Researcher: The target is a DUF2789 domain-containing protein from Oceanospirillaceae: MLYYDTEMQQLFKQLGLNDDPDSIDDFIEQNKIYTHELHIADAPCWSKSQSDFLRESIYYDSKWSDSIDELDIILRN

The starting binder is a nanobody, numbered sequentially along its chain: QVQLVESGGALVQPGGSLRLSCAASGFIFSIIRVRWYRQAPGKEREWVAGMRGRTGRTSYEDSVKGRFTISRDDARNTVYLQMNSLKPEDTAVYYCNVIGEYLYWGQGTQVTVSS

Modelled complex:
């Protein structure tokens, strides 16, 4: 994916990660999910607080849930 | 107990149409995220289409845009993938996928597009 919208960049910032497009690209390449049964929140790249944020955001359908869903799709491709 | 069951896969000729179904028990599609994935022989499983439960907003992978349509029937707790203008490259096992607190996959249904 060659570009990221404002919502994706805001998600990376919320996770405490660099949010420029090159940094997002690097993160995705380094942290691909090859195990299709693995929930995104359970990927090894996350701290506990990042994992909890992701899981709770999906569960409660927070404002972050659409961006997290997009990230999940990108990480599995 | 949560279960997802796909059905509707078949052998069709190029240019043909199919409708896949994903029937759920144990949750309600209108409040969760539902996706379709596919996996061709020797390839990685890839995302095809998705539907946000609350709004029903849909999204599609570029190669299927305009040809595939995801929809749902809340009364039957079933999600559909209408596939039109099928091409040989659409040949794959198609999987229904749900993400919420947990991640769920169905067993898949085979679609073969061949002359």
């Amino acid at each position: 994916m060659l570009y990221y919208d404002t919502e994706m960049q805001q998600l990376f910032k919320q996770l405490g990660l660099n949010d420029d497009p090159d940094s997002i690209d690097d993160f995705i390449e380094q942290n691909k999910i090859y195990t299709h049964e693995l929930h995104i929140a359970d990927a090894p790249c996350w701290s506990k607080s990042q994992s909890d944020f992701l899981r709770e955001s999906i569960y409660y359908d927070s404002k972050w849930s659409d961006s997290i869903d997009e990230l999940d799709i990108i990480l599995r491709n | 107990q949560v279960q997802l069951v796909e059905s509707g896969g078949a052998l069709v000729q190029p240019g043909g149409s199919l409708r896949l179904s994903c029937a759920a028990s144990g949750f309600i599609f209108s409040i969760i995220r539902v996706r379709w994935y596919r996996q061709a022989p020797g390839k990685e499983r890839e995302w095809v289409a998705g539907m946000r439960g609350r709004t029903g907003r849909t999204s599609y992978e570029d190669s299927v845009k305009g040809r595939f349509t995801i929809s749902r029937d809340d009364a039957r707790n079933t999600v559909y993938l209408q596939m039109n203008s099928l091409k040989p490259e659409d040949t794959a096992v198609y999987y229904c996928n749900v993400i919420g607190e947990y991640l769920y996959w169905g067993q898949g249904t085979q679609v073969t597009v061949s002359s």

What does the site look like?

Modeller: It is largely helical, with acidic, hydrophobic and histidine residues. The binder's CDR1 and CDR2 arginines face the target's Asp61, Asp66, Asp69 and Asp72, while CDR3 lies against the target's Glu37, His39 and Ile58. In the binder's framework, Arg45 and Trp105 meet target His36, and Trp47 meets target Ile73. All structures and outcomes here come from structure prediction, with no binding measured.

Researcher: I only have budget for designs predicted to improve binding. Does G100L with Y102P qualify?

Modeller: It doesn't; predicted binding falls sharply. In CDR3, Gly100 makes a backbone hydrogen bond to target His39, which Tyr102 only grazes. After the replacements, the binder cannot be placed reliably. Leucine adds bulk and proline restricts the backbone, so either could distort the loop.

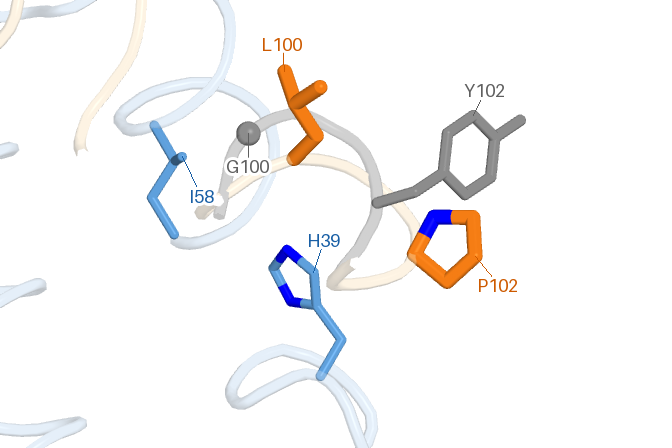
G100L and Y102P overlaid on the earlier pose near target His39 and Ile58, with old side chains gray, new ones orange and target residues blue. Throughout, dashed lines are the polar contacts of just the one model drawn; a bond that most other predictions lack is treated as absent in the text.

Researcher: How does R54F with L103V change predicted affinity?

Modeller: It probably lowers it a great deal. Arg54 in CDR2 forms a salt bridge with target Asp61, and Leu103 in CDR3 rests against target Glu37 and His39. The new design has no dependable pose. Phenylalanine removes a charge and valine shortens the reach, but their effects can't be separated.

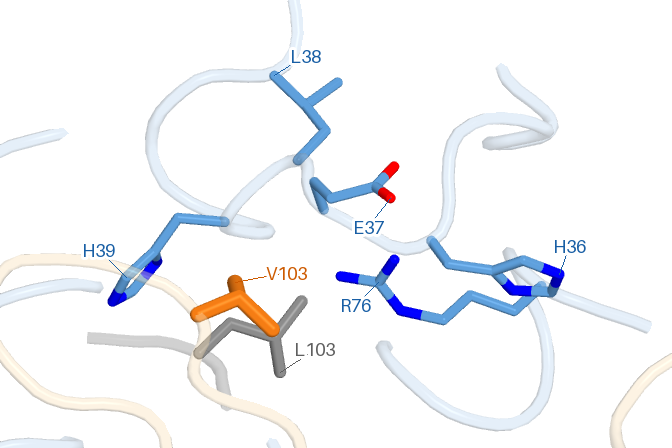
L103V near target Glu37, His39 and Arg76.

Researcher: So if I introduce R33Y and G100T, does predicted binding go down?

Modeller: Yes, it is predicted to drop steeply. Arg33 in CDR1 pairs with target Asp61 and Asp66 and hydrogen-bonds to target Ser65. Tyrosine can't form those salt bridges, and threonine puts a branched side chain into the CDR3 stretch beside target His39. Either might explain why the modelled complex becomes uncertain.

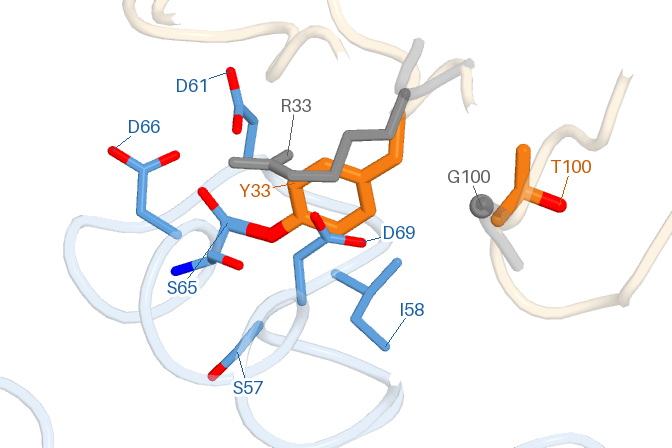
R33Y and G100T with target Ile58, Asp61, Ser65 and Asp66.

Researcher: Assuming a design with R52N and I99K were built, would it beat the current lead?

Modeller: Probably not; it is predicted to fall far short, so the starting binder remains the lead. Arg52 in CDR2 forms salt bridges with target Asp61 and Asp66, while Ile99 in CDR3 nestles against target His39 and Ile58. No clear binding mode survives. Asparagine is short and neutral, and lysine brings a charge to a partly hydrophobic patch, which may be costly.

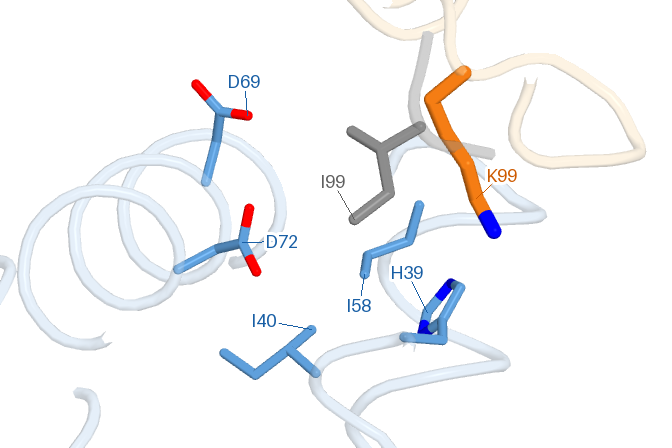
I99K overlaid on the earlier pose near target His39, Ile40 and Ile58.

Researcher: Would you expect R52Y with I99L to loosen the binder's hold?

Modeller: No, it is predicted to tighten it, and this becomes the current lead. Tyr52 gives up the arginine's salt bridges and lies against target Asp66 and Asp69. Leu99 keeps the contacts with target His39 and Ile58 and also reaches Asp72. Nearby, binder Arg33 shifts from target Ser65 and Asp66 toward Ile58, and binder Arg35 gains contact with target Ile73, though binder Glu101 loses its hydrogen bond to target Arg55. Better shape fit may outweigh the lost charge pairing, but neither replacement can take sole credit.

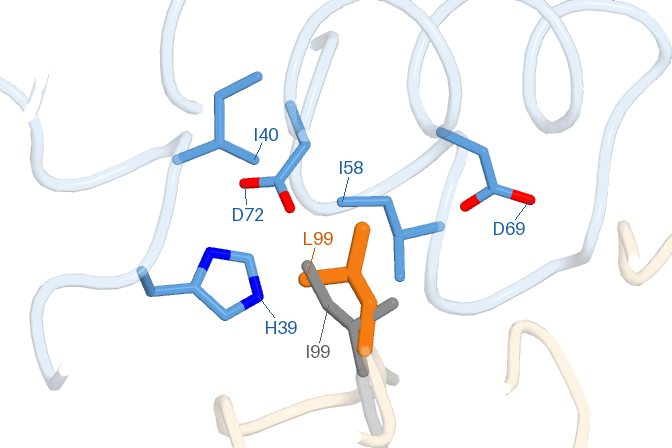
I99L with target His39, Ile58 and Asp72.

Researcher: Any predicted binding penalty from adding T55H and L99Y?

Modeller: Yes, a large predicted penalty. Binder Thr55 in CDR2 hydrogen-bonds to target Asp66, whereas histidine there finds no stable partner. Tyr99 retains the leucine's contacts and adds hydrogen bonds to target Asp72 and the Ile40 backbone. Meanwhile, binder Arg35 loses target Ile73, and binder Arg54 gains a salt bridge to target Asp61 but loses Lys63 and Asp66. The contacts don't settle the cause, and tyrosine's extra bonds don't rescue the design.

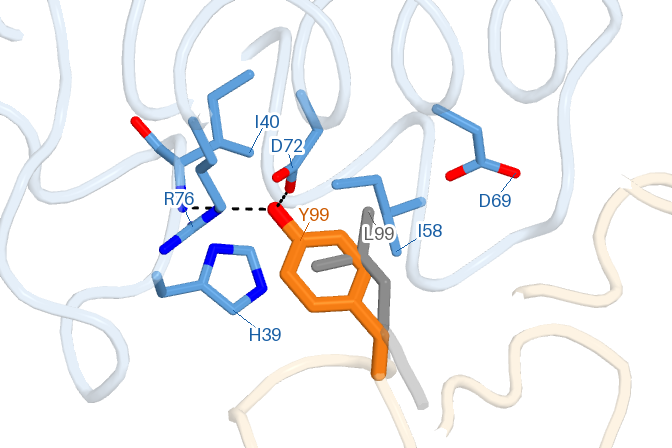
L99Y with target His39, Ile40, Ile58 and Asp72.

Researcher: On my budget, a design needs a predicted gain. Does R33H qualify?

Modeller: It qualifies; predicted binding goes up, and it joins the current lead. Arg33 reaches the target's Ile58 backbone and forms a salt bridge with its Asp61. His33 instead sits against target Ser65, Asp66 and Asp69, hydrogen-bonding to Asp69. Binder Leu99 also gains target Asp69, and binder Glu101 gains a backbone hydrogen bond to target His39. This replacement is made alone, so the gain is its own. A compact polar ring seems to suit this helix better than a long charged chain.

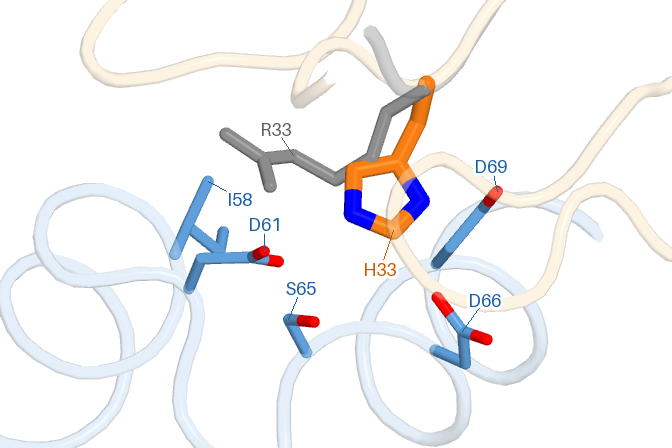
R33H with target Asp61, Ser65, Asp66 and Asp69.

Researcher: What does L99N do to predicted affinity?

Modeller: It is expected to lower it severely. Leu99 sits among the target's His39, Ile58, Asp69 and Asp72, and with asparagine the binder has no convincing placement. The two side chains are similar in shape, which suggests that leucine's hydrophobic surface matters here, even with acids nearby.

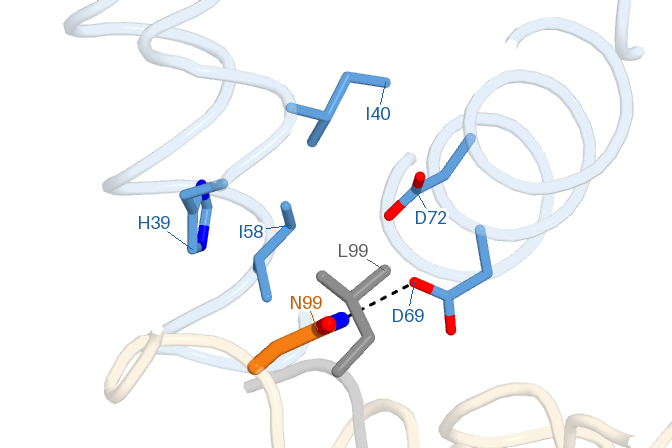
L99N with target His39, Ile58, Asp69 and Asp72.

Researcher: If I introduce R35L and G100N, does modelled binding go down?

Modeller: Yes, it drops heavily in the prediction. Arg35 in CDR1 forms salt bridges with target Asp69 and Asp72, hydrogen-bonds to the Asp69 backbone and touches Ile73. Leucine can't supply those polar bonds, and asparagine may alter the loop around Gly100. The resulting pose is too uncertain to show which matters more.

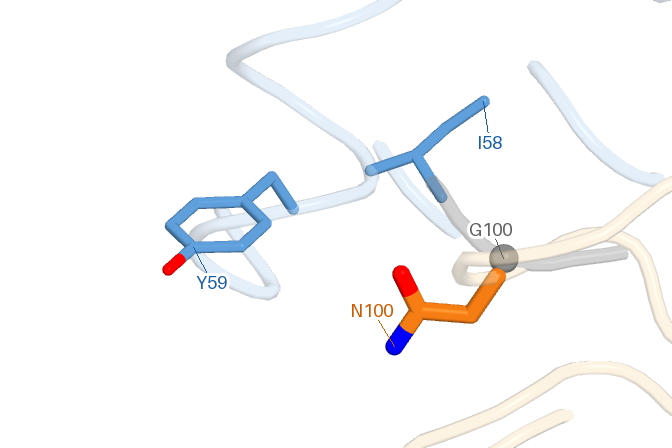
G100N overlaid on the earlier pose near target Ile58 and Tyr59.

Researcher: Were R35S with L103F built, would it beat the current lead?

Modeller: Probably not; it is predicted to trail badly, with no trustworthy complex. Serine is neutral and too short to span the gap to target Asp69 and Asp72 as Arg35 does. Phenylalanine puts a rigid ring where Leu103 meets target Glu37 and His39. Either lost charge or crowding could be responsible.

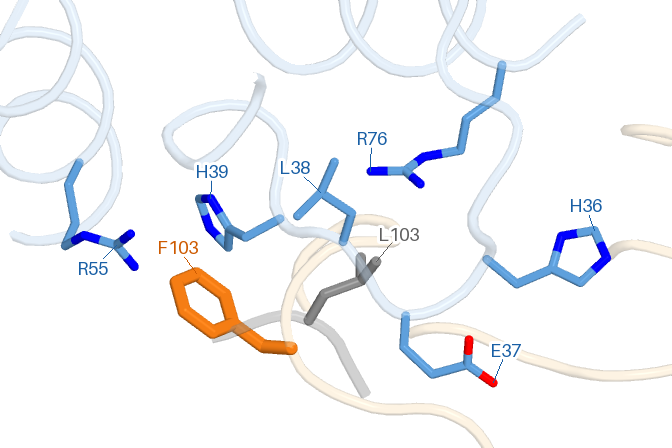
L103F overlaid on the earlier pose near target Glu37, His39 and Arg76.

Researcher: Would you expect R54P with L103E to loosen the hold?

Modeller: Yes, the predicted hold loosens greatly, and the binder's position becomes unclear. In the lead, Arg54 touches target Asp61 and makes a backbone hydrogen bond to target Asp66. Proline could reshape that part of CDR2, while glutamate replaces Leu103 with a negative charge that target Glu37 may repel.

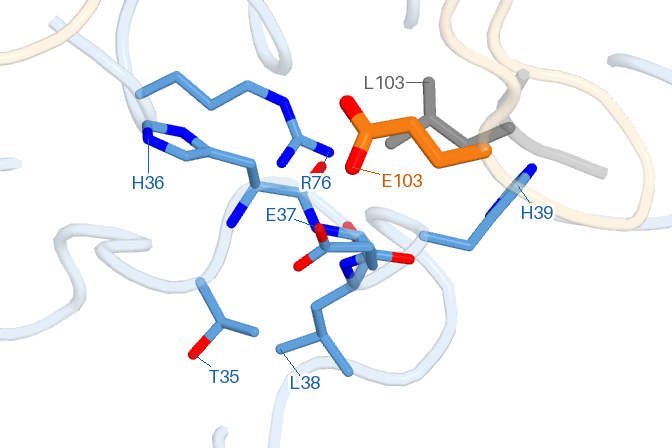
L103E overlaid on the earlier pose near target Glu37, His39 and Arg76.

Researcher: Any predicted penalty from R35V with G100L?

Modeller: Yes, a heavy one is predicted, and no credible pose emerges. Valine offers no counterpart to Arg35's salt bridges with target Asp69 and Asp72. Leucine again adds bulk where Gly100's backbone meets target His39. Both are plausible causes.

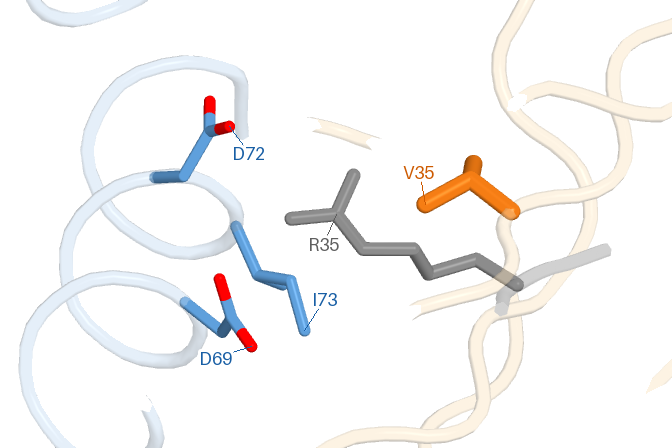
R35V with target Asp69, Asp72 and Ile73.

Researcher: Does R35K with E101D earn a place in my budget for predicted improvements?

Modeller: It doesn't; predicted binding goes far down. Both replacements preserve charge, yet the complex can't be modelled with confidence. Lysine lacks the broad, forked tip with which Arg35 can engage target Asp69 and Asp72. In CDR3, Glu101 makes backbone hydrogen bonds to target His39 and Arg55 and leans on Tyr59, which the shorter aspartate may not reach. Charge alone appears insufficient at one or both positions.

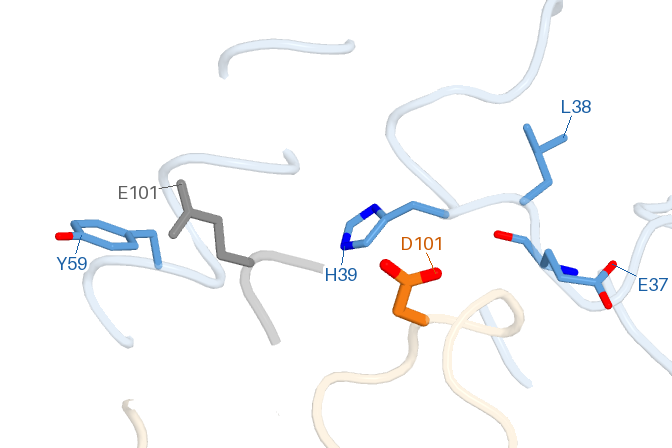
E101D overlaid on the earlier pose near target His39 and Tyr59.

Researcher: How does H33M change predicted affinity?

Modeller: It probably lowers it drastically, leaving no well-defined pose. His33 lies along target Ser65, Asp66 and Asp69 and hydrogen-bonds to Asp69. Methionine can't donate a side-chain hydrogen bond, as both histidine and the original arginine can. I infer that this acidic surface needs a polar partner of suitable shape.

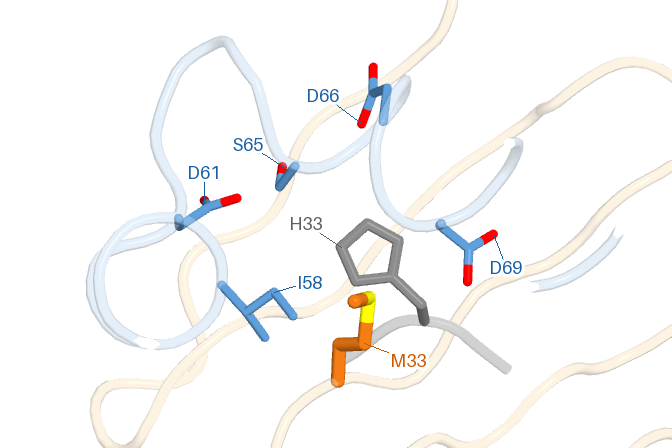
H33M with target Ser65, Asp66 and Asp69.

Researcher: And if I introduce R35Y and L103I, does predicted binding go down?

Modeller: Yes, it is predicted to drop a long way, and the binder's orientation is unresolved. Tyrosine can donate a hydrogen bond but can't balance the charges of target Asp69 and Asp72 as Arg35 does. Isoleucine branches nearer the backbone than Leu103, which may spoil the fit against target Glu37 and His39.

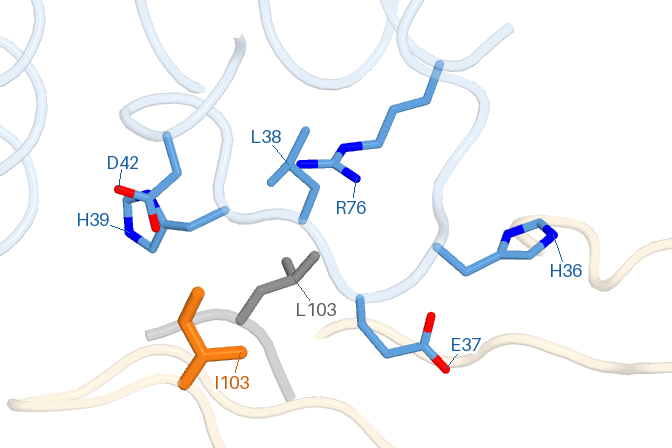
L103I with target Glu37, His39 and Arg76.

Researcher: Assuming Y52F with L103M were built, would it beat the current lead?

Modeller: Most likely, yes; it is predicted to bind better, and both replacements are kept. Tyr52 contacts target Asp66, Asp69 and Glu70, whereas Phe52, without the hydroxyl, rests on Asp69 and hydrophobic Ile73. Met103 keeps target Glu37 and trades His39 for Arg76. Binder His33 gains a hydrogen bond to target Asp61, and binder Arg57 a salt bridge to target Glu70, while binder Glu101 loses its bond to target His39. The less polar ring and the flexible methionine may each fit better, but neither is tested alone.

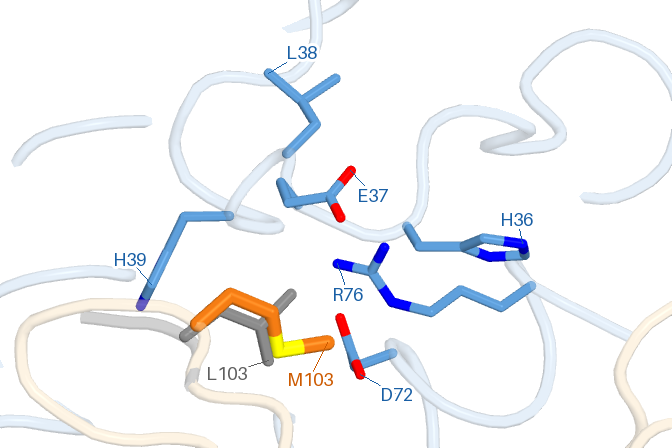
L103M with target Glu37, His39 and Arg76.

Researcher: Which design is best overall?

Modeller: That one, carrying R33H, R52F, I99L and L103M. It is predicted to bind far better than the start, with a confidently modelled interface.

Its sequence is: QVQLVESGGALVQPGGSLRLSCAASGFIFSIIHVRWYRQAPGKEREWVAGMFGRTGRTSYEDSVKGRFTISRDDARNTVYLQMNSLKPEDTAVYYCNVLGEYMYWGQGTQVTVSS

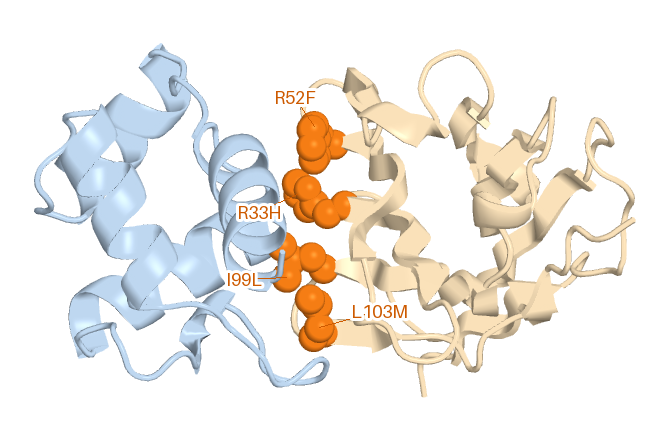
The final complex, with the target pale blue, the binder pale orange and side chains that differ from the start as orange spheres.

Researcher: What does this target want from a binder?

Modeller: The predictions favor well-placed polar groups on the acidic helix, with hydrophobic side chains beside them. The binder's His33 hydrogen-bonds to target Asp61 and Asp69, its Arg35 pairs with Asp69 and Asp72, and its Arg57 pairs with Glu70. Binder Trp47 and Phe52 cover target Ile73, so an acidic site needn't be met with arginine everywhere.

In CDR3, they favor Leu99 against target His39 and Ile58, Gly100 and Glu101 for backbone bonds to target His39 and Arg55, and flexible Met103 between target Glu37 and Arg76. Framework Arg45 and Trp105 stay against target His36.

The clearest things to avoid are methionine at binder position 33 and asparagine at 99, each predicted to be very harmful alone. Every design replacing Arg35 or Gly100 also fares far worse in the predictions. Those always carry another replacement, so keeping both is prudent, though their individual roles remain an inference.